# Interface edits in an antibody Fv against thioredoxin

Target, thioredoxin: MKIVVYGTGCANCQALENNARKAVEELGVDAEIVKVKEMDKIFEAGITGTPGLGIDGEIKSMGRIPSADEIKKWINAKK

Starting Fv, numbered sequentially along each chain: VH: EVQLVQSGAEVKKPGASVKVSCKASGYTFTDYAMHWVRQAPGQGLEWIGGIQPRNGITIYRRKFQGRVTMTADTSTSTVYMELSSLRSEDTAVYYCARLSPGDRFYWGQGTLVTVSS VL: DVQVTQSPSSLSASVGDRVTITCRSSQSLTSDDGDVFLSWYLHKPGKAPQLLIYEASKRASGVPDRFSGSGSGTDFTLTISSLQPEDFATYYCMQSFDLFFTFGQGTKVEIK

Predicted structure:
Amino acid sequence: MKIVVYGTGCANCQALENNARKAVEELGVDAEIVKVKEMDKIFEAGITGTPGLGIDGEIKSMGRIPSADEIKKWINAKK
Amino acid sequence: EVQLVQSGAEVKKPGASVKVSCKASGYTFTDYAMHWVRQAPGQGLEWIGGIQPRNGITIYRRKFQGRVTMTADTSTSTVYMELSSLRSEDTAVYYCARLSPGDRFYWGQGTLVTVSS
Amino acid sequence: DVQVTQSPSSLSASVGDRVTITCRSSQSLTSDDGDVFLSWYLHKPGKAPQLLIYEASKRASGVPDRFSGSGSGTDFTLTISSLQPEDFATYYCMQSFDLFFTFGQGTKVEIK
């Protein structure tokens, strides 16, 4: 499973990354968290507001910080 | 070498529309977003919005939402910006610009759009 | 929603003077990796904007060493150590930390 955090590394981007790590840790899933920070790659992915979150190539959110519980629901829905 | 070549100057009346073109060369057109920036006389630089040519996704500054349309033609490596319902305040030099890593923009030569009655 | 504000809005100086222009952002432009998303541009009428400084302090290729930038977080400075006649222009800071690029309102430098 690949979880992508889209953003330049601002405070909101860091908060999203922390929530994603918490979700992965609490579920005990084997997931890689990857950061995409280049503006052209963020825009190419269809992210029009940062931070953005993708799971296995599917965009789950943008322009807000989903909670760890929201992210856990999305991870579980992929199974 | 990255080059951005814009269409020529335009004179328009209030209420009309203008469509400015920007032809890109020297890079893979679909790998980078294209942005538009303008400068009205006596004013600073103002970012208008951008488009990703690969998927056509656009983002516009709120001020221009509803009046601006950006499109890309990948077959000609050309981006277009259309601004409608023109006002005298829209008189400006319009630049296309491609962002590169390290905050470098490659700029077009600019297109003067004059809105006068 | 990041705003940047320049000071002063204009200045008048002589050739050889040291000129300092400031830029303040509404939020930190420093990323978690220590990268800084603030650039300085020079703009002359009838010409495209020219990049002077990127990442707050890095001089762009071909830019004379009299131009230097400093700062991190929210406070940034462009310095021209010895003003030359060709430095008559308007200078802009620009933030690139979000998807909405924001230019400062500009600083016009006039040479006596």

All structures and effects on binding were computational predictions, not measurements.

## Light D32R + light L99V

The predicted interface after light D32R + light L99V was plausibly less stable. Light D32 had formed salt bridges with target K35 and K37, which arginine would probably repel. Light L99 had lain against target M39, I42 and T48–T50, where valine would have less reach. The mutant could not be placed reliably, so both explanations were inferences.

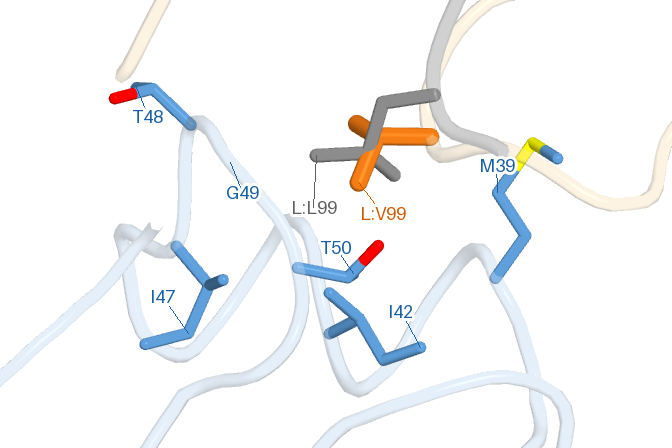
Light L99V near target M39, I42 and I47–T50, with the old side chain gray, the new one orange and target residues blue. Here and below, any dashes link polar atoms that lie close in one sampled model; the text goes by what most predictions agree on, which may be fewer bonds.

## Heavy I57P + light S31G

In the heavy I57P + light S31G mutant, the modelled hold on the target was weaker. Heavy I57 had rested on target G46, and light S31 on target G9. No dependable pose emerged, but proline may have distorted CDR-H2 while glycine loosened CDR-L1.

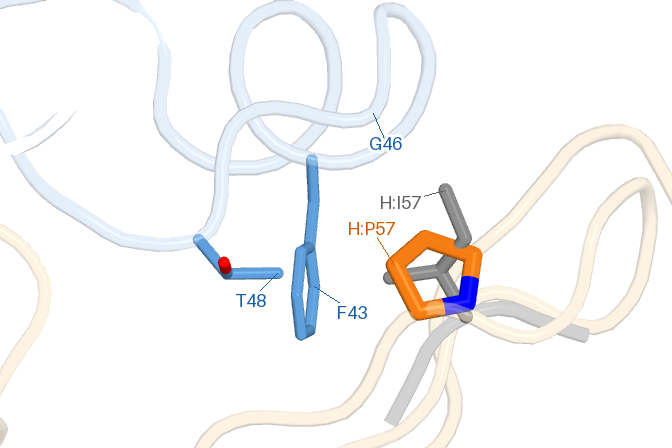
Heavy I57P beside target F43, G46 and T48.

## Heavy Y32D + heavy G50Y

Predicted affinity after heavy Y32D + heavy G50Y was reduced. Heavy Y32 had leaned on target D40, so aspartate risked pairing like charges. Heavy G50 had made no consistent contact, and tyrosine may not have fitted there, although the new geometry was uncertain.

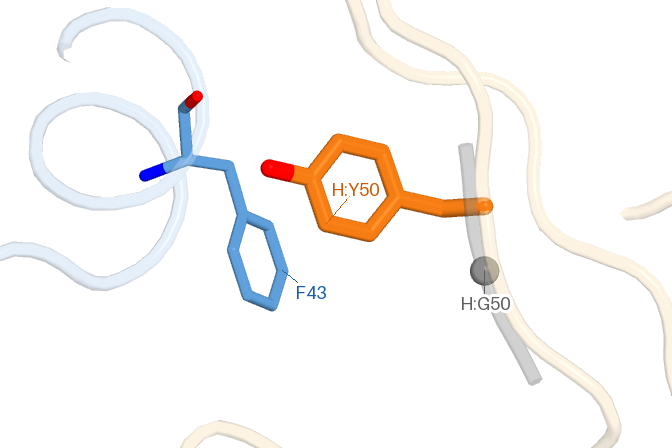
Heavy G50Y beside target F43.

## Heavy I57L + light L99M

Heavy I57L + light L99M gave a computed interface that was plausibly less stable. Both edits kept hydrophobic side chains, at sites facing target G46 and the surface around target M39, respectively. Without a trustworthy pose, the contacts did not explain the loss.

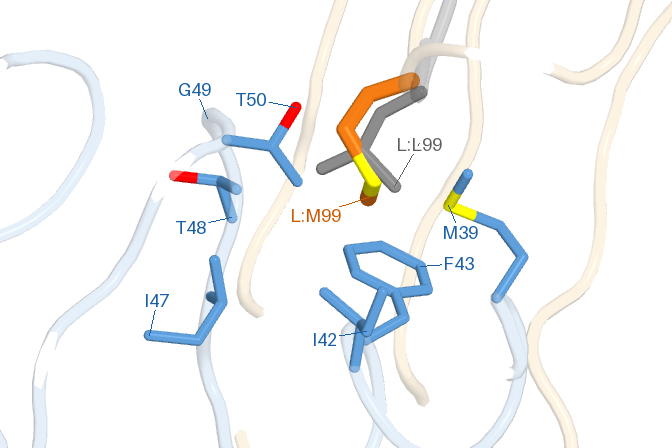
Light L99M among target M39, I42, F43 and I47–T50.

## Heavy T58R + heavy I59T

With heavy T58R + heavy I59T, the binder's predicted grip weakened. Heavy T58 had only grazed target T48, whereas heavy I59 had covered target F43 and T48. The new contacts were unresolved, but a smaller, polar threonine probably offered the aromatic ring less hydrophobic surface.

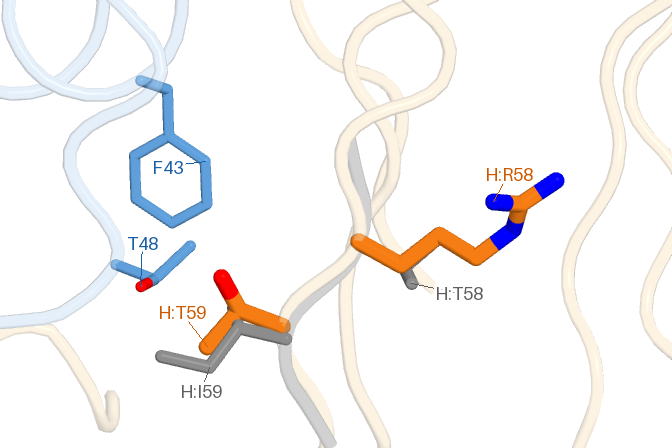
Heavy T58R + heavy I59T near target F43 and T48.

## Light F37V + light F97M

Computed affinity fell after light F37V + light F97M. Both rings had pressed against target T8, and light F97 had also met target G9 and C10. Losing their broad faces may have left this loop poorly supported, though the mutant's placement was unclear.

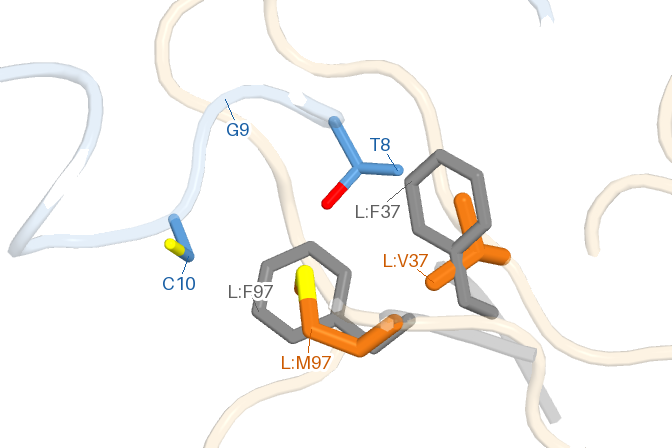
Light F37V + light F97M beside target T8, G9 and C10.

## Heavy G50I + light D98I

The modelled interface after heavy G50I + light D98I was plausibly less stable. Heavy G50 had lacked a lasting partner, and light D98 had merely brushed target M39. No reliable pose was found. As with tyrosine, crowding at heavy 50 was one possible cause.

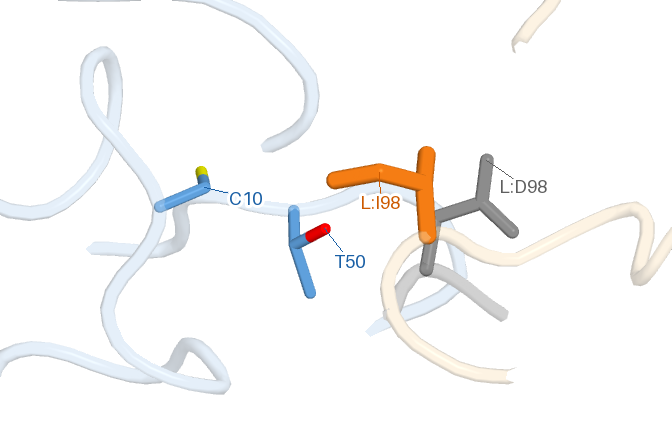
Light D98I near target C10 and T50.

## Heavy I57H + light S31H

The heavy I57H + light S31H mutant was predicted to hold the target more weakly. The original residues had sat against target G46 and G9. Glycines allow a close approach to the backbone, which histidine rings may have obstructed, but the mutant's arrangement remained undetermined.

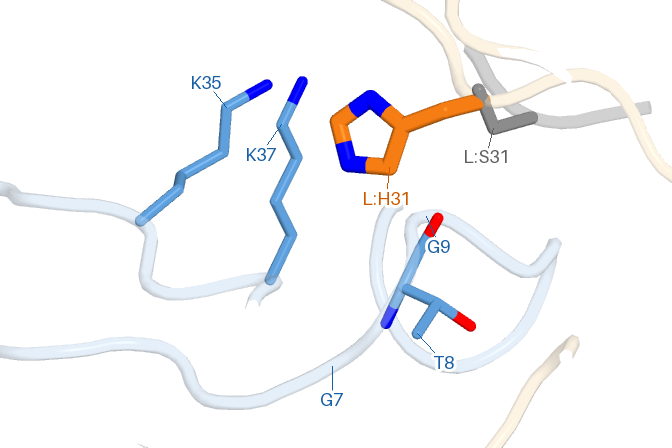
Light S31H near target G7–G9, K35 and K37.

## Heavy A33F + light F97T

Expected affinity dropped after heavy A33F + light F97T. Heavy A33 had touched target F43 and hydrogen-bonded through its backbone to target D40. Phenylalanine may have overfilled that space, while threonine removed the ring lying on target T8–C10. The pose was too uncertain to confirm either effect.

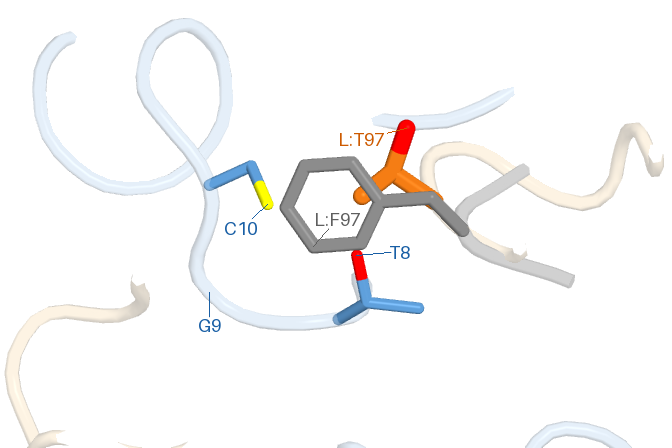
Light F97T beside target T8, G9 and C10.

## Heavy A33R + light L99N

After heavy A33R + light L99N, the predicted interface was plausibly less stable. Arginine brought bulk beside target F43, and asparagine put an amide where leucine had met the nonpolar target M39 and I42. Either mismatch could have mattered, and no clear binding mode appeared. The starting Fv remained the parent sequence.

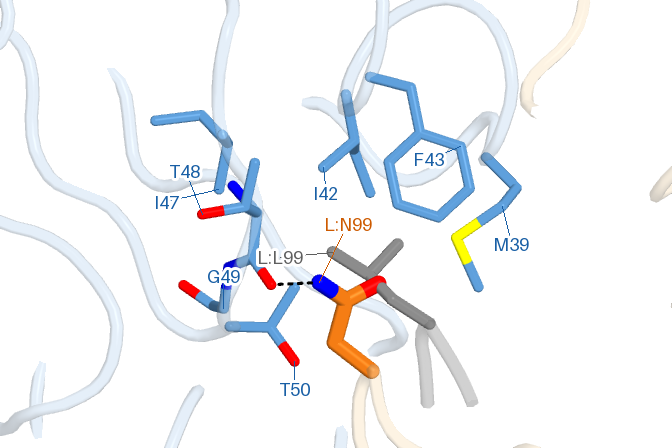
Light L99N among target M39, I42, F43 and I47–T50.

## Heavy A33S + heavy S100G

In the heavy A33S + heavy S100G mutant, the modelled hold on the target was stronger. Heavy S33 kept alanine's contacts and added a side-chain hydrogen bond to target D40, suggesting that a small hydroxyl fitted where bulkier groups had not. Heavy 100 made no persistent contact before or after. Elsewhere, heavy L99 reached target D40, and light F97 lost target G9. The edits' contributions could not be separated, and both entered the parent sequence.

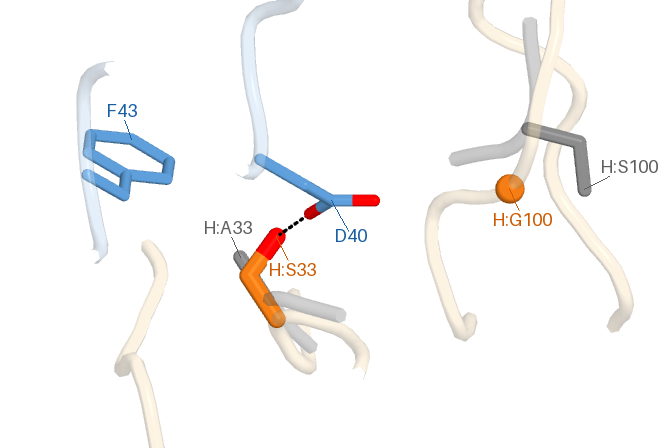
Heavy A33S + heavy S100G with target D40 and F43.

## Heavy Y32H + light L99M

Predicted affinity after heavy Y32H + light L99M improved. Heavy Y32 had only skimmed target D40 in this parent sequence, whereas histidine hydrogen-bonded to it. Light M99 retained target M39 and I47–T50 and added I42 and F43, perhaps because its flexible chain followed the hydrophobic surface. Heavy I57 lost contact with target G46.

Both edits were carried forward. Light L99M had earlier fared worse alongside heavy I57L, so methionine alone could not be credited.

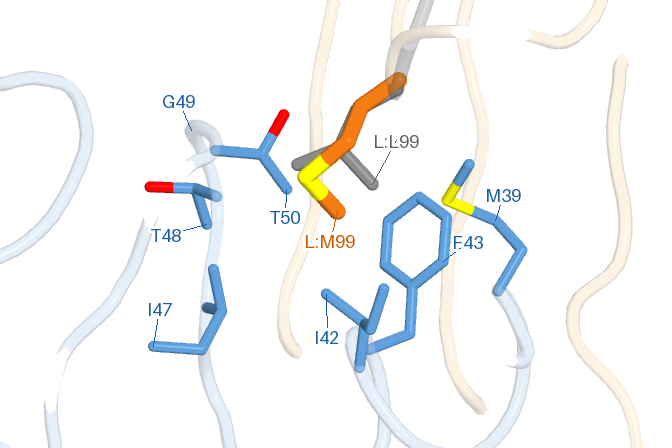
Light L99M against target M39, I42, F43 and I47–T50.

## Light M99Y + light F100Q

The computed interface after light M99Y + light F100Q was plausibly less stable. Tyrosine kept methionine's partners and added a hydrogen bond to the target I47 backbone, while glutamine gave up a marginal contact with target T48. These contacts did not readily explain the decline; a strained fit or lost support within CDR-L3 may have outweighed the new bond. Neither edit was kept.

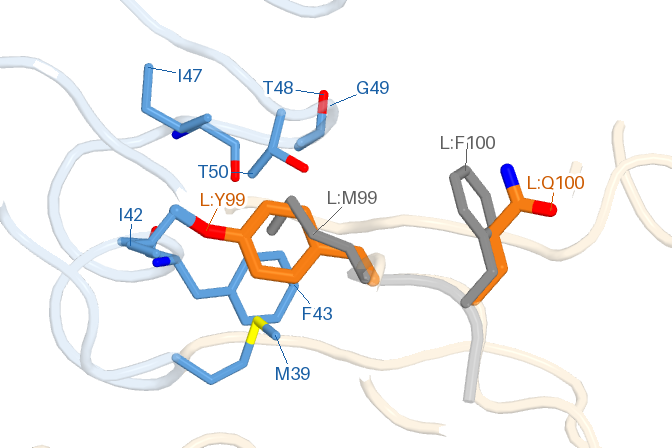
Light M99Y + light F100Q near target M39, I42, F43 and I47–T50.

## Heavy D31H + light D98L

With heavy D31H + light D98L, the expected hold on the target was weaker. Heavy 31 stayed at the fringe of target D40, and light 98 traded a faint contact with target M39 for packing against C10. The contacts gave no clear reason for the loss, and the parent sequence stood.

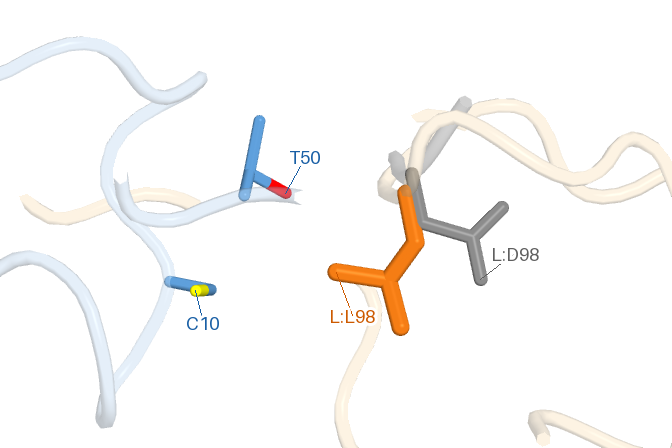
Light D98L near target C10 and T50.

## Heavy N55K + light D98T

Computed affinity rose after heavy N55K + light D98T. Heavy N55 had hydrogen-bonded to the backbone of target F43 and E44, but lysine found no regular partner. Light T98, like aspartate, scarcely met target M39.

Elsewhere, heavy I57 regained target G46, and heavy L99 reached target F43. However, heavy S33 lost its hydrogen bonds to target D40, heavy R54 lost packing against target E44, and heavy D31 approached that residue's like charge. The contacts left the gain unexplained, although both edits made the binder more positive, which may have suited the acidic target E38, D40 and E44. Both were retained.

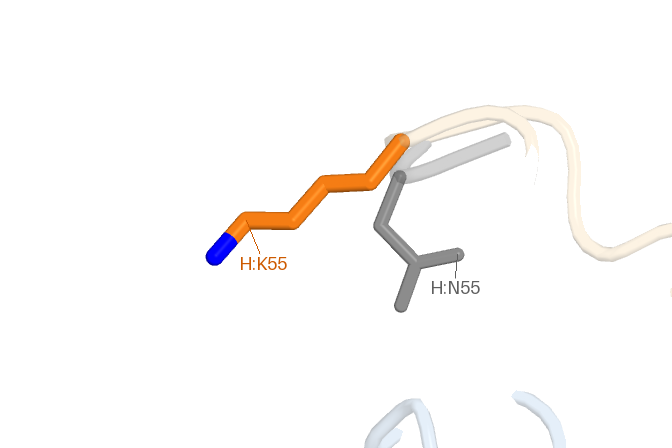
Heavy N55K, with the old binder laid onto the new pose and no target residue close enough to draw.

## Final design and target preferences

Best sequence overall: VH: EVQLVQSGAEVKKPGASVKVSCKASGYTFTDHSMHWVRQAPGQGLEWIGGIQPRKGITIYRRKFQGRVTMTADTSTSTVYMELSSLRSEDTAVYYCARLGPGDRFYWGQGTLVTVSS VL: DVQVTQSPSSLSASVGDRVTITCRSSQSLTSDDGDVFLSWYLHKPGKAPQLLIYEASKRASGVPDRFSGSGSGTDFTLTISSLQPEDFATYYCMQSFTMFFTFGQGTKVEIK

This design carried heavy Y32H + A33S + N55K + S100G and light D98T + L99M. Its predicted binding was far better than that of the starting Fv, and its interface was modelled with moderate confidence.

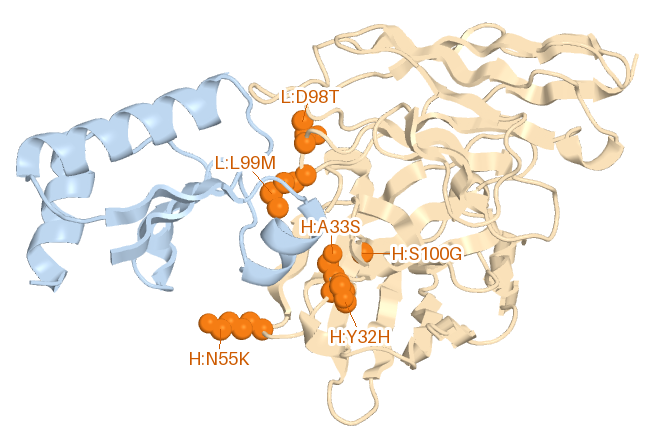
The final complex, with the target pale blue, the binder pale orange and side chains that differ from the start as orange spheres.

The predictions favored hydrophobic cover for target M39 and F43, supplied by light M99 and F101 and heavy I59 and L99, with aromatic light F37 and F97 against the target T8–C10 loop. They also favored complementary polar groups: acidic light D32, D33 and D35 at the target K35/K37 patch, basic heavy R54 at target E44, and a hydrogen-bonding heavy H32 at target D40, next to a small heavy 33.

Because edits came in pairs, the liabilities were tentative. The predictions disfavored mutants with bulk at heavy 33 or 50, an acid at heavy 32, reversed charge at light 32, replacements of heavy I57, loss of the light F97 ring, or valine or asparagine at light 99.